A binder for this site on the RusA family crossover junction endodeoxyribonuclease from Nocardia had to cover a chemically mixed surface. Prolines, alanines, a leucine and a tryptophan offered nonpolar contact across helices and loops, but they lay among arginines and aspartates, whose charges are costly to bury without a partner. All structures and outcomes here were computed, so each change in binding is a prediction rather than a measurement.

Target sequence: MTAVTGGYAVVGERLFVPGAPVPQGSKSYKGHRRGRAVLVESAAGLPDWRARIAWAGHEHGWRPAPGPFAVDLEFVLPRPKSTPKSRTPPAIKKPDGDKLLRAVYDALTGVAWLDDAQVVDEHHRKRVAELDEVPGVYIAITRLEV

Starting minibinder, 87 residues: MKLERLEELKEEVLEILQKEYDRIFAENQKLAAKLLEKFKRGEELTDEDYDKLAEIAEKDLKVAFAISNADDFFEKEREKIEKAEAQ

The predicted pose of the binder on its target:
Amino acid sequence: MTAVTGGYAVVGERLFVPGAPVPQGSKSYKGHRRGRAVLVESAAGLPDWRARIAWAGHEHGWRPAPGPFAVDLEFVLPRPKSTPKSRTPPAIKKPDGDKLLRAVYDALTGVAWLDDAQVVDEHHRKRVAELDEVPGVYIAITRLEV
Amino acid sequence: MKLERLEELKEEVLEILQKEYDRIFAENQKLAAKLLEKFKRGEELTDEDYDKLAEIAEKDLKVAFAISNADDFFEKEREKIEKAEAQ
């Protein structure tokens, strides 16, 4: 076994959280209802997505620590239905990578850290899922030597 | 039930659930901020501190599930009404 319970693995160990990644911060104006404006998160499933990430982190054994941390994220986005089976296109459409990152940072507050300012080194990327690949996010967290 | 009334009910239910989600999110942020002060003082978190964080995570999961179930319910009811009106 290469995993370390209650700590952070060195490079190579990643937690995978399945689900279509949902970006932070999209809101839609619902119009007026009884004389007041209604503003609702338009990114369907954001609460569910965050909860899945948080729960996966708790189940994996992460506990908040002082850091500092390096974070590596790989977002695997659902394959559009119009995509040819013969190739996988680059992920050059929405959702934006920085908004995907924000959702993970918020989800892991109270799980891996207490404030995402404790993350001092971050790398993220997004790509479209390969055929039959499960969409989700791979999360690697490394506590850096101080 | 008319489609307009269903949409009004949907918005009311989801607004209530969203407020609860926001309250739990704020509860987590407040606790995290309090515990961060322990880190700044060089203190370690206790088992009780971790238990409180886990408790909030469970509440978060429950309300997120409630939101998803409500969305599913109203989608199904909308489909029923739209099918009946198309007849």

The binder met the target with two helices. Each step made several replacements in the best design so far, initially the starting sequence, and was compared with it.

The first step, F39H/S68A, was predicted to be deleterious. In helix 1 of the binder, Phe39 had covered the target's loop residues Pro64, Ala65, Pro66 and Leu114, whereas histidine reached only Pro66. In helix 2, Ala68 gave up serine's marginal contact with target Asp48. The smaller, more polar ring probably suited the nonpolar loop poorly, although the two effects were not separated.

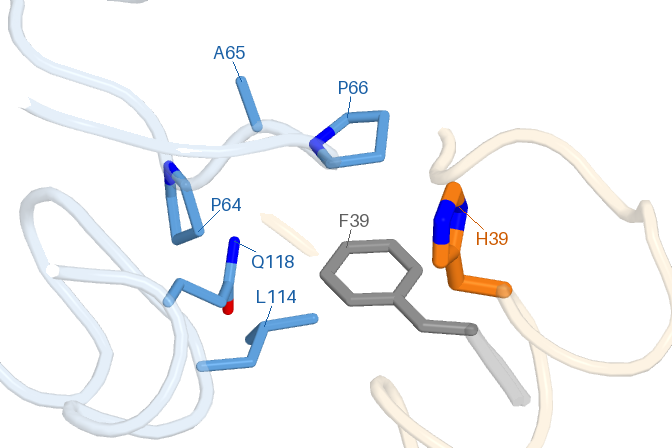
F39H near target Pro64, Ala65, Pro66 and Leu114, with the old side chain gray, the new one orange and target residues blue. Dashes in these pictures mark polar contacts in a single prediction; the text counts only contacts that most of the models share.

N28M/A64K was predicted to destabilize the complex severely, and no reliable binding arrangement emerged. Binder Asn28 had hydrogen-bonded to the backbone of target Thr109, and binder Ala64 had rested against target Pro47. Methionine cannot reproduce that amide bond partner, and lysine may have been too long for alanine's place, so either could have been responsible.

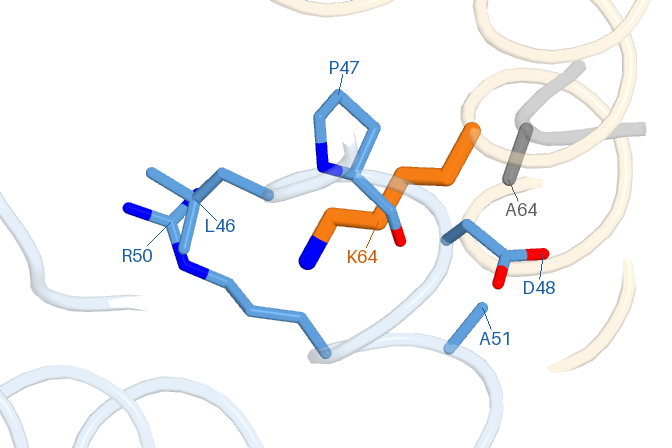
A64K laid onto the earlier design's pose, near target Pro47, Asp48 and Arg50.

Q29V/A32Y/F39H was also expected to hurt greatly, and its placement on the target was uncertain. Binder Gln29 had only grazed target Thr109, while binder Ala32 had sat against target Leu114. A bulky tyrosine there may have compounded the loss of the binder's Phe39.

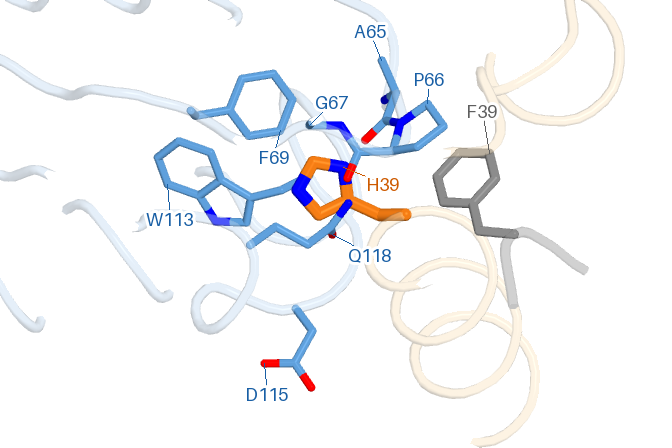
F39H laid onto the earlier design's pose, near target Ala65, Pro66 and Trp113.

E8T/E12A/L36T was predicted to be strongly deleterious. The two helix 1 glutamates had made little or no target contact, but binder Leu36 had lain against target Leu114 and Asp115. Threonine only brushed Leu114, and the binder moved on the target. Shortening this nonpolar side chain was the likeliest cause.

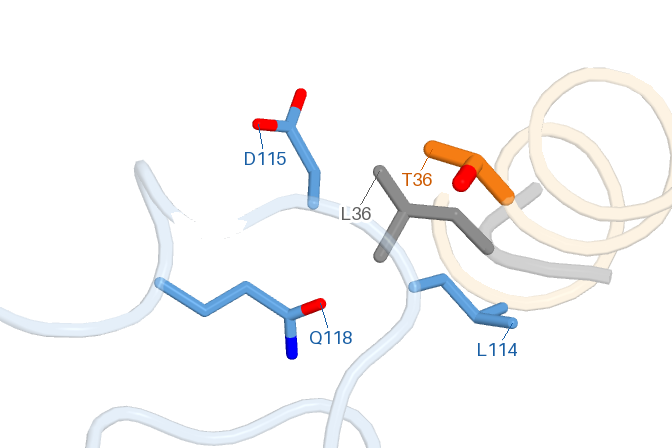
L36T near target Leu114, Asp115 and Gln118.

The prediction for L45M/Y50F was a less stable complex. Met45, in the binder's connecting loop, made firmer contact with target Pro64 than leucine had. Binder Phe50 stayed against target Arg63 and Pro64 but lacked the hydroxyl that had bonded to the Pro64 backbone. That loss may have mattered, though a cost from the methionine could not be excluded.

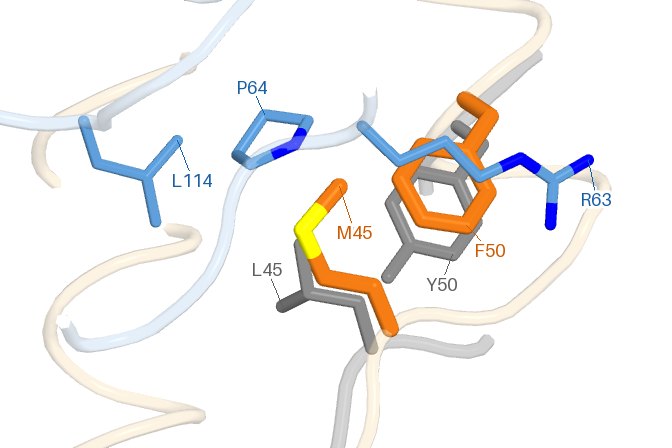
Y50F and L45M near target Arg63, Pro64 and Leu114.

E11D/L61V was predicted to be neutral. Binder Asp11 formed salt bridges with target Lys30 and Arg33, which glutamate had scarcely reached. Binder Leu61 had covered target Ala51 and Trp55, while the shorter valine only skimmed Trp55. The gain and loss may have cancelled, or neither mattered much. The starting design remained the best so far.

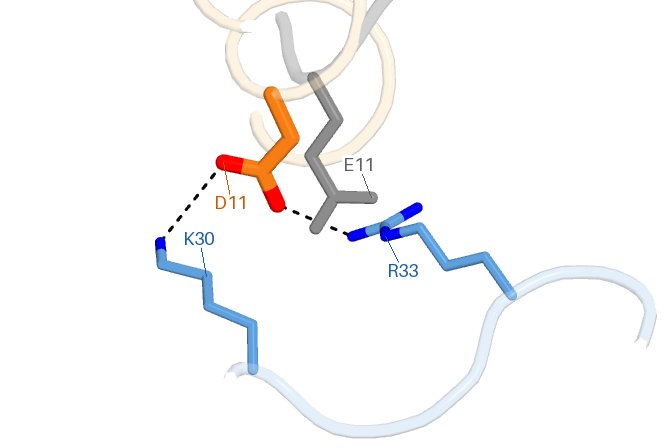
E11D near target Lys30 and Arg33.

N28D/D60L was expected to hurt. Binder Asp28 lost the hydrogen bond to the backbone of target Thr109, plausibly because a carboxylate cannot donate one as an amide can. Binder Leu60 found no lasting contact where aspartate had grazed target Ala51. The binder also slid, bringing its Leu14 against target Tyr29 and breaking the hydrogen bond from its Tyr21 to target Arg50.

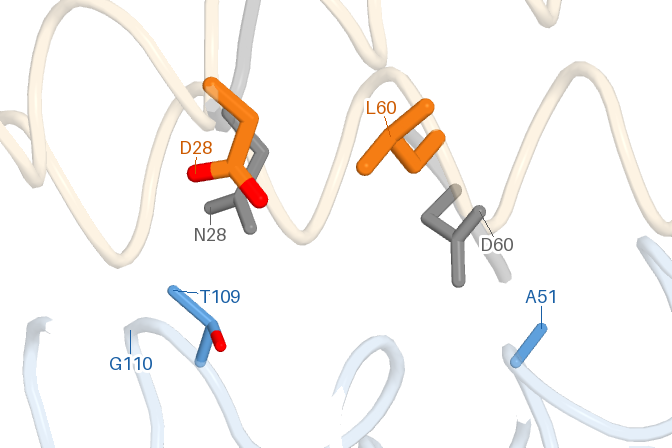
N28D and D60L near target Ala51, Thr109 and Gly110.

F25R/A57L was predicted to be beneficial and became the best design so far. Binder Phe25 had lain against target Arg50 and Asp106. Arginine instead put a positive charge near Arg50, which did not explain the gain. In helix 2, Leu57 kept alanine's contact with target His58 while offering more nonpolar surface. Binder Leu53, Phe65 and Ser68 gained contacts with target Leu114, Ala51 and Asp48, respectively, as binder Leu35 eased away from Leu114. A closer fit of helix 2 may have helped, but neither replacement was tested alone.

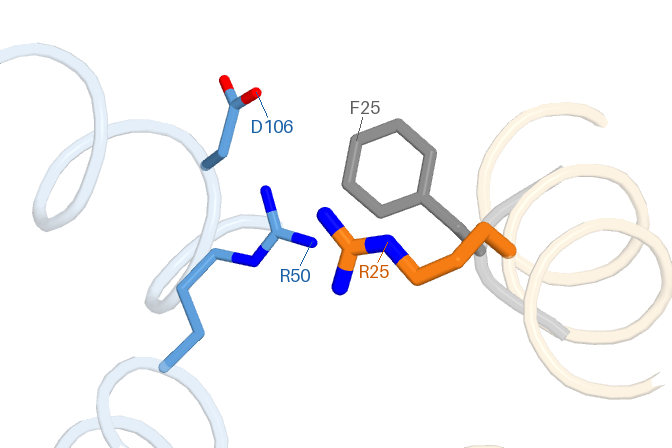
F25R near target Arg50 and Asp106.

On this new background, E11D/L57K was predicted to destabilize the complex greatly. Binder Asp11 lost the salt bridge that glutamate had by then formed with target Arg33. Binder Lys57 left target His58 for Ala54 and a hydrogen bond to the Thr109 backbone, while binder Leu53 lost target Pro64. Because E11D had appeared in a neutral step, the likelier cause was a charge introduced into a largely nonpolar patch.

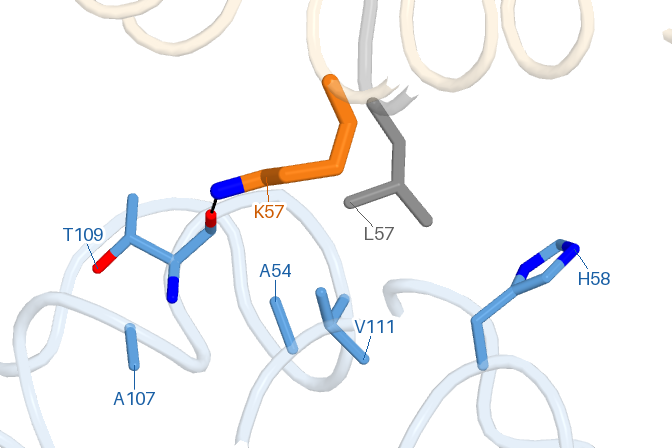
L57K near target Ala54, His58 and Thr109.

L35V/L53A was expected to hurt severely and yielded no dependable model of the complex. Binder Leu35 had been only lightly in contact with target Leu114, but binder Leu53 had spanned target Pro64 and Leu114. Trimming both probably left these loops poorly covered, and may also have loosened the packing between the binder's helices.

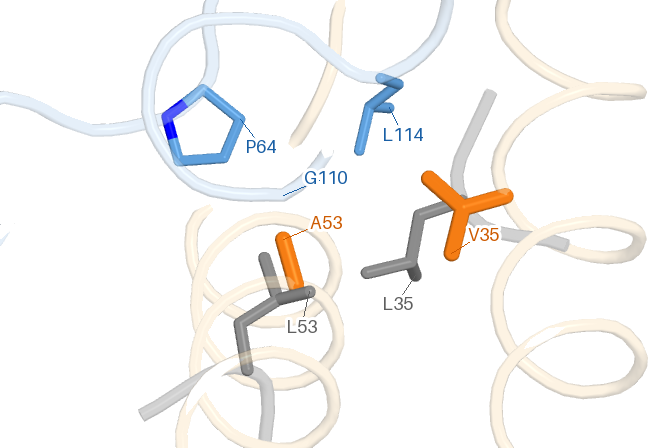
L53A and L35V near target Pro64, Gly110 and Leu114.

A32M/L36E was predicted to be deleterious. Binder Met32 kept alanine's contact with target Leu114 and added Thr109. Binder Glu36 also still reached Leu114, but it placed a negative charge beside target Asp115, where leucine had been uncharged. Repulsion plausibly outweighed any benefit from the methionine.

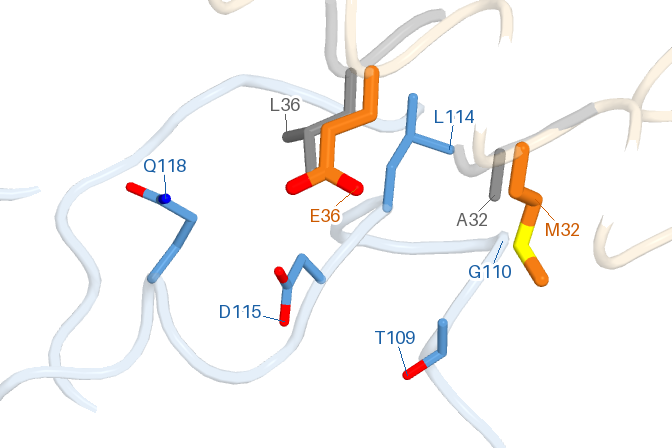
L36E and A32M near target Thr109, Leu114 and Asp115.

For E11R/Q18D/R25Y, the predicted effect was neutral. Binder Arg11 lost the salt bridge to target Arg33, and neither glutamine nor aspartate at position 18 engaged the target. Binder Tyr25 removed the like charge near target Arg50 and hydrogen-bonded to Asp106. The binder repositioned, shedding the recently gained contacts of its Leu53, Phe65 and Ser68, while its Leu35 and Leu57 met target Leu114 and Ala54. Neither Glu11 nor Arg25 of the binder appeared indispensable.

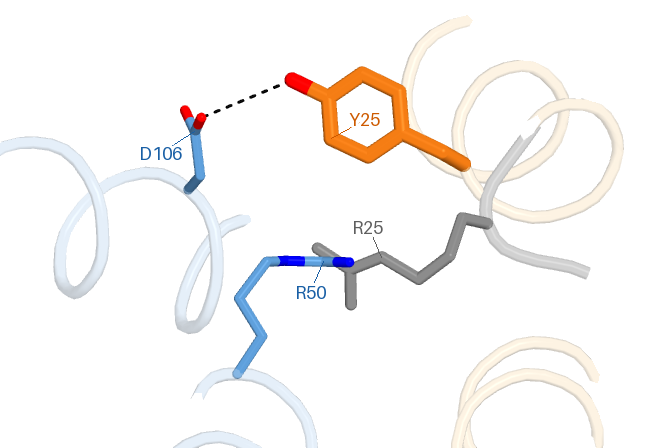
R25Y near target Arg50 and Asp106.

F39W/Y50H was expected neither to help nor to hurt. Binder Trp39 covered the same target loop residues as phenylalanine, consistent with a preference for a large nonpolar ring. Binder His50 retained target Arg63 but lost Pro64 and its backbone hydrogen bond. Binder Leu35 took over from Leu53 at target Leu114, and binder Leu57 reached target Ala54 and Trp55. The tyrosine's hydrogen bond was evidently expendable in this combination, which was not carried forward.

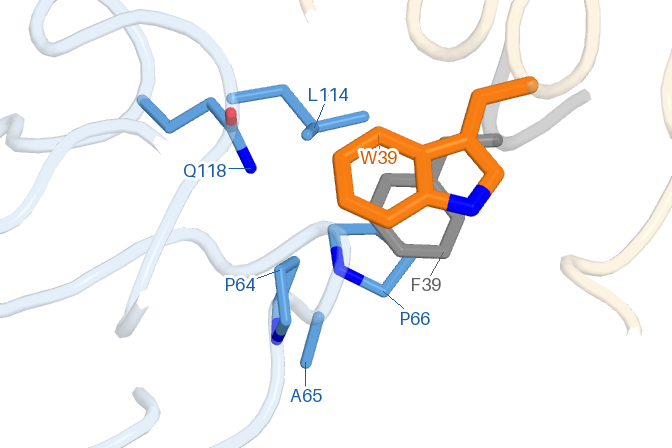
F39W near target Pro64, Ala65, Pro66 and Leu114.

Q18F/L61V/K83E was predicted to stabilize the complex and became the best design so far. Binder Phe18 settled against target Pro47, where glutamine had made no lasting contact, and aromatic rings pair well with proline. Binder Val61 this time held both target Ala51 and Trp55, while position 83 stayed off the interface. Binder Leu57 gained target Trp55, and binder Ser68 hydrogen-bonded to target Asp48. Since L61V had earlier been part of a neutral step, Phe18 was a plausible contributor, but it was not isolated.

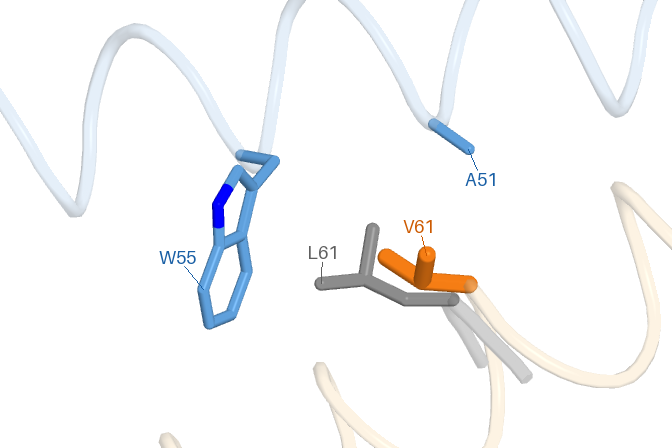
L61V near target Ala51 and Trp55.

E15D/F18K/L36I was then predicted to be neutral. Binder Asp15 lost a faint contact with target Arg36, and binder Lys18 gave up target Pro47. Binder Ile36 preserved leucine's contacts with target Leu114 and Asp115 and added Gln118. Either isoleucine compensated for the missing ring, or Phe18 had contributed less than its contact suggested.

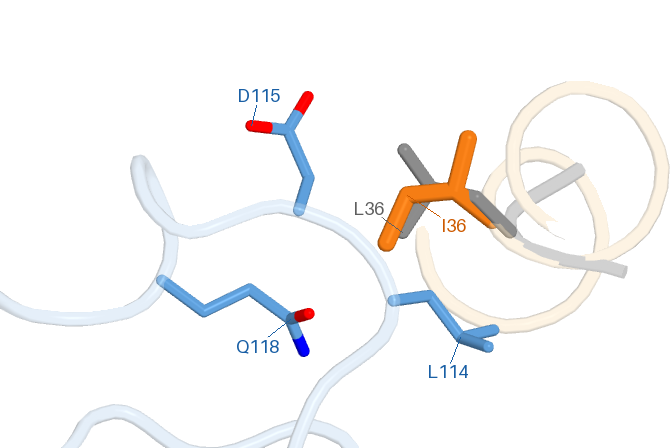
L36I near target Leu114, Asp115 and Gln118.

Y21D/L57I/I67W was expected to hurt. Binder Asp21 stayed at target Pro47 and exchanged tyrosine's hydrogen bond to Arg50 for a salt bridge. Binder Ile57 added target Val111 to leucine's contacts, and binder Trp67 extended from target Ala44 to Pro47. However, the binder shifted: its Asp60 and Ala64 found new partners, but its Val61, Ala64 and Phe65 lost target Ala51, Pro47 and Asp48, respectively. The local gains may have come at the expense of the seating of helix 2.

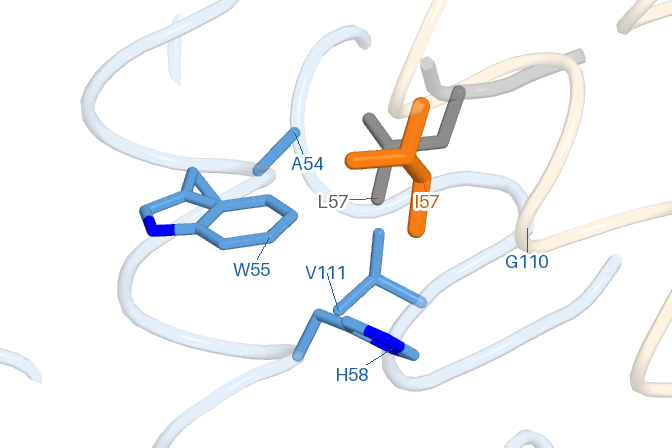
L57I near target Ala54, Trp55, His58 and Val111.

E11D/L53Y/E58D was predicted to destabilize the complex. The shorter aspartates lost binder Glu11's salt bridge, now with target Arg36, and binder Glu58's contact with target Trp55. Binder Tyr53 moved from target Pro64 to Gly110 and Leu114, and binder Val61 lost target Ala51. Uncovering Pro64 or burying a hydroxyl may have contributed, alongside the reduced contact with Trp55.

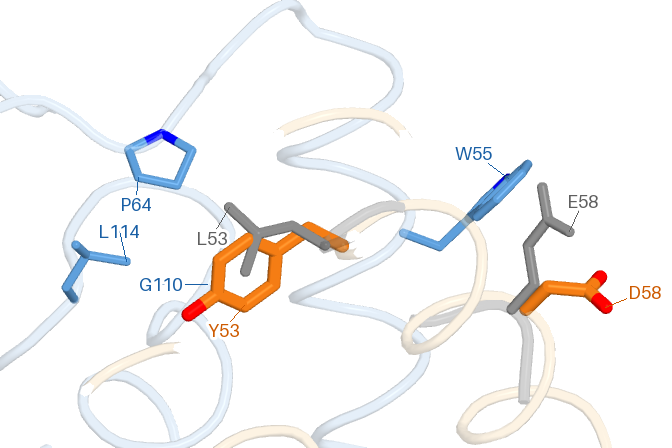
L53Y and E58D near target Trp55, Pro64, Gly110 and Leu114.

L53F/D60S/F65L was expected to make no clear difference. Binder Phe53 kept target Pro64 while adding Gly110 and Leu114. Binder Ser60 lost a marginal contact with target Ala51, and binder Leu65 relinquished phenylalanine's contacts with target Asp48, Ala51 and Arg52. Binder Arg25 drew against target Arg50, but the hydrogen bonds of binder Tyr50 and Ser68 disappeared, as did binder Val61's contact with Ala51. Broader loop coverage may have balanced these losses.

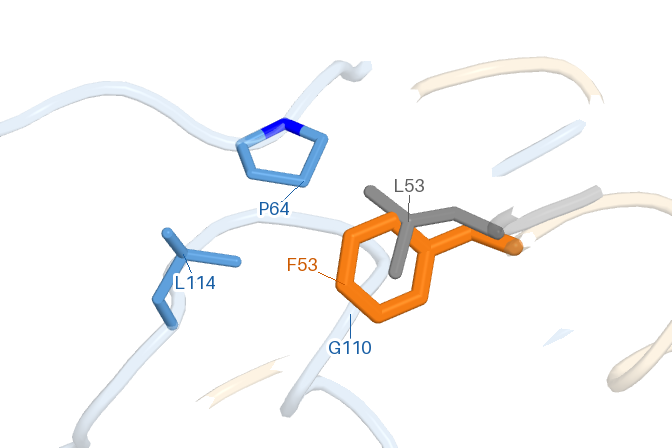
L53F near target Pro64, Gly110 and Leu114.

The best design overall therefore carried Q18F/F25R/A57L/L61V/K83E. It was predicted to bind far better than the starting design, with a confidently modelled interface in which binder Arg25, still near target Arg50, formed a salt bridge with target Asp106.

Final sequence: MKLERLEELKEEVLEILFKEYDRIRAENQKLAAKLLEKFKRGEELTDEDYDKLAEILEKDVKVAFAISNADDFFEKEREKIEEAEAQ

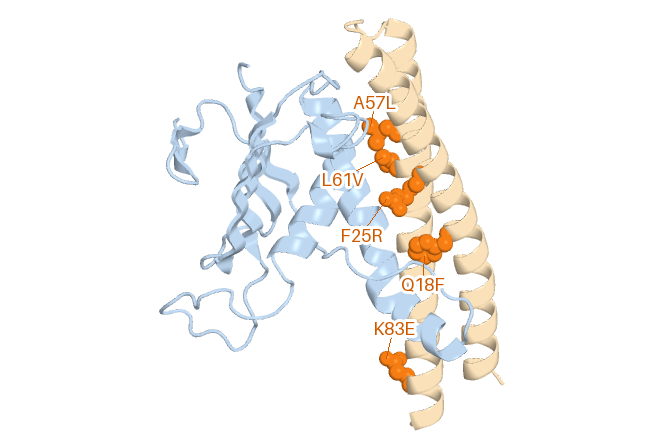
The final complex, with the target pale blue, the binder pale orange and side chains that differ from the start shown as orange spheres.

The predictions chiefly favored nonpolar coverage of the target's Pro64 to Pro66 loop and Leu114. On the binder, this meant phenylalanine or tryptophan at 39, leucine or isoleucine at 36, and leucine or phenylalanine at 53. Along the target helix bearing Ala51, Trp55 and His58, they favored leucine at binder position 57 and valine or leucine at 61. Target Pro47 was met by binder Tyr21, a small Ala64 and, less certainly needed, Phe18. Among the binder's polar groups, Asn28 at the target's Thr109 backbone and Tyr21 at target Arg50 seemed worth keeping, whereas positions 11, 25 and 50 tolerated some variation.

Because replacements came in groups, the cautions were also inferences. The predictions disfavored histidine at binder position 39, threonine at 36 or an acid there beside target Asp115, lysine at 57, alanine or tyrosine at 53, and long or bulky side chains in place of the alanines at 32 and 64. Added contacts and salt bridges were not enough when the surrounding nonpolar fit was lost.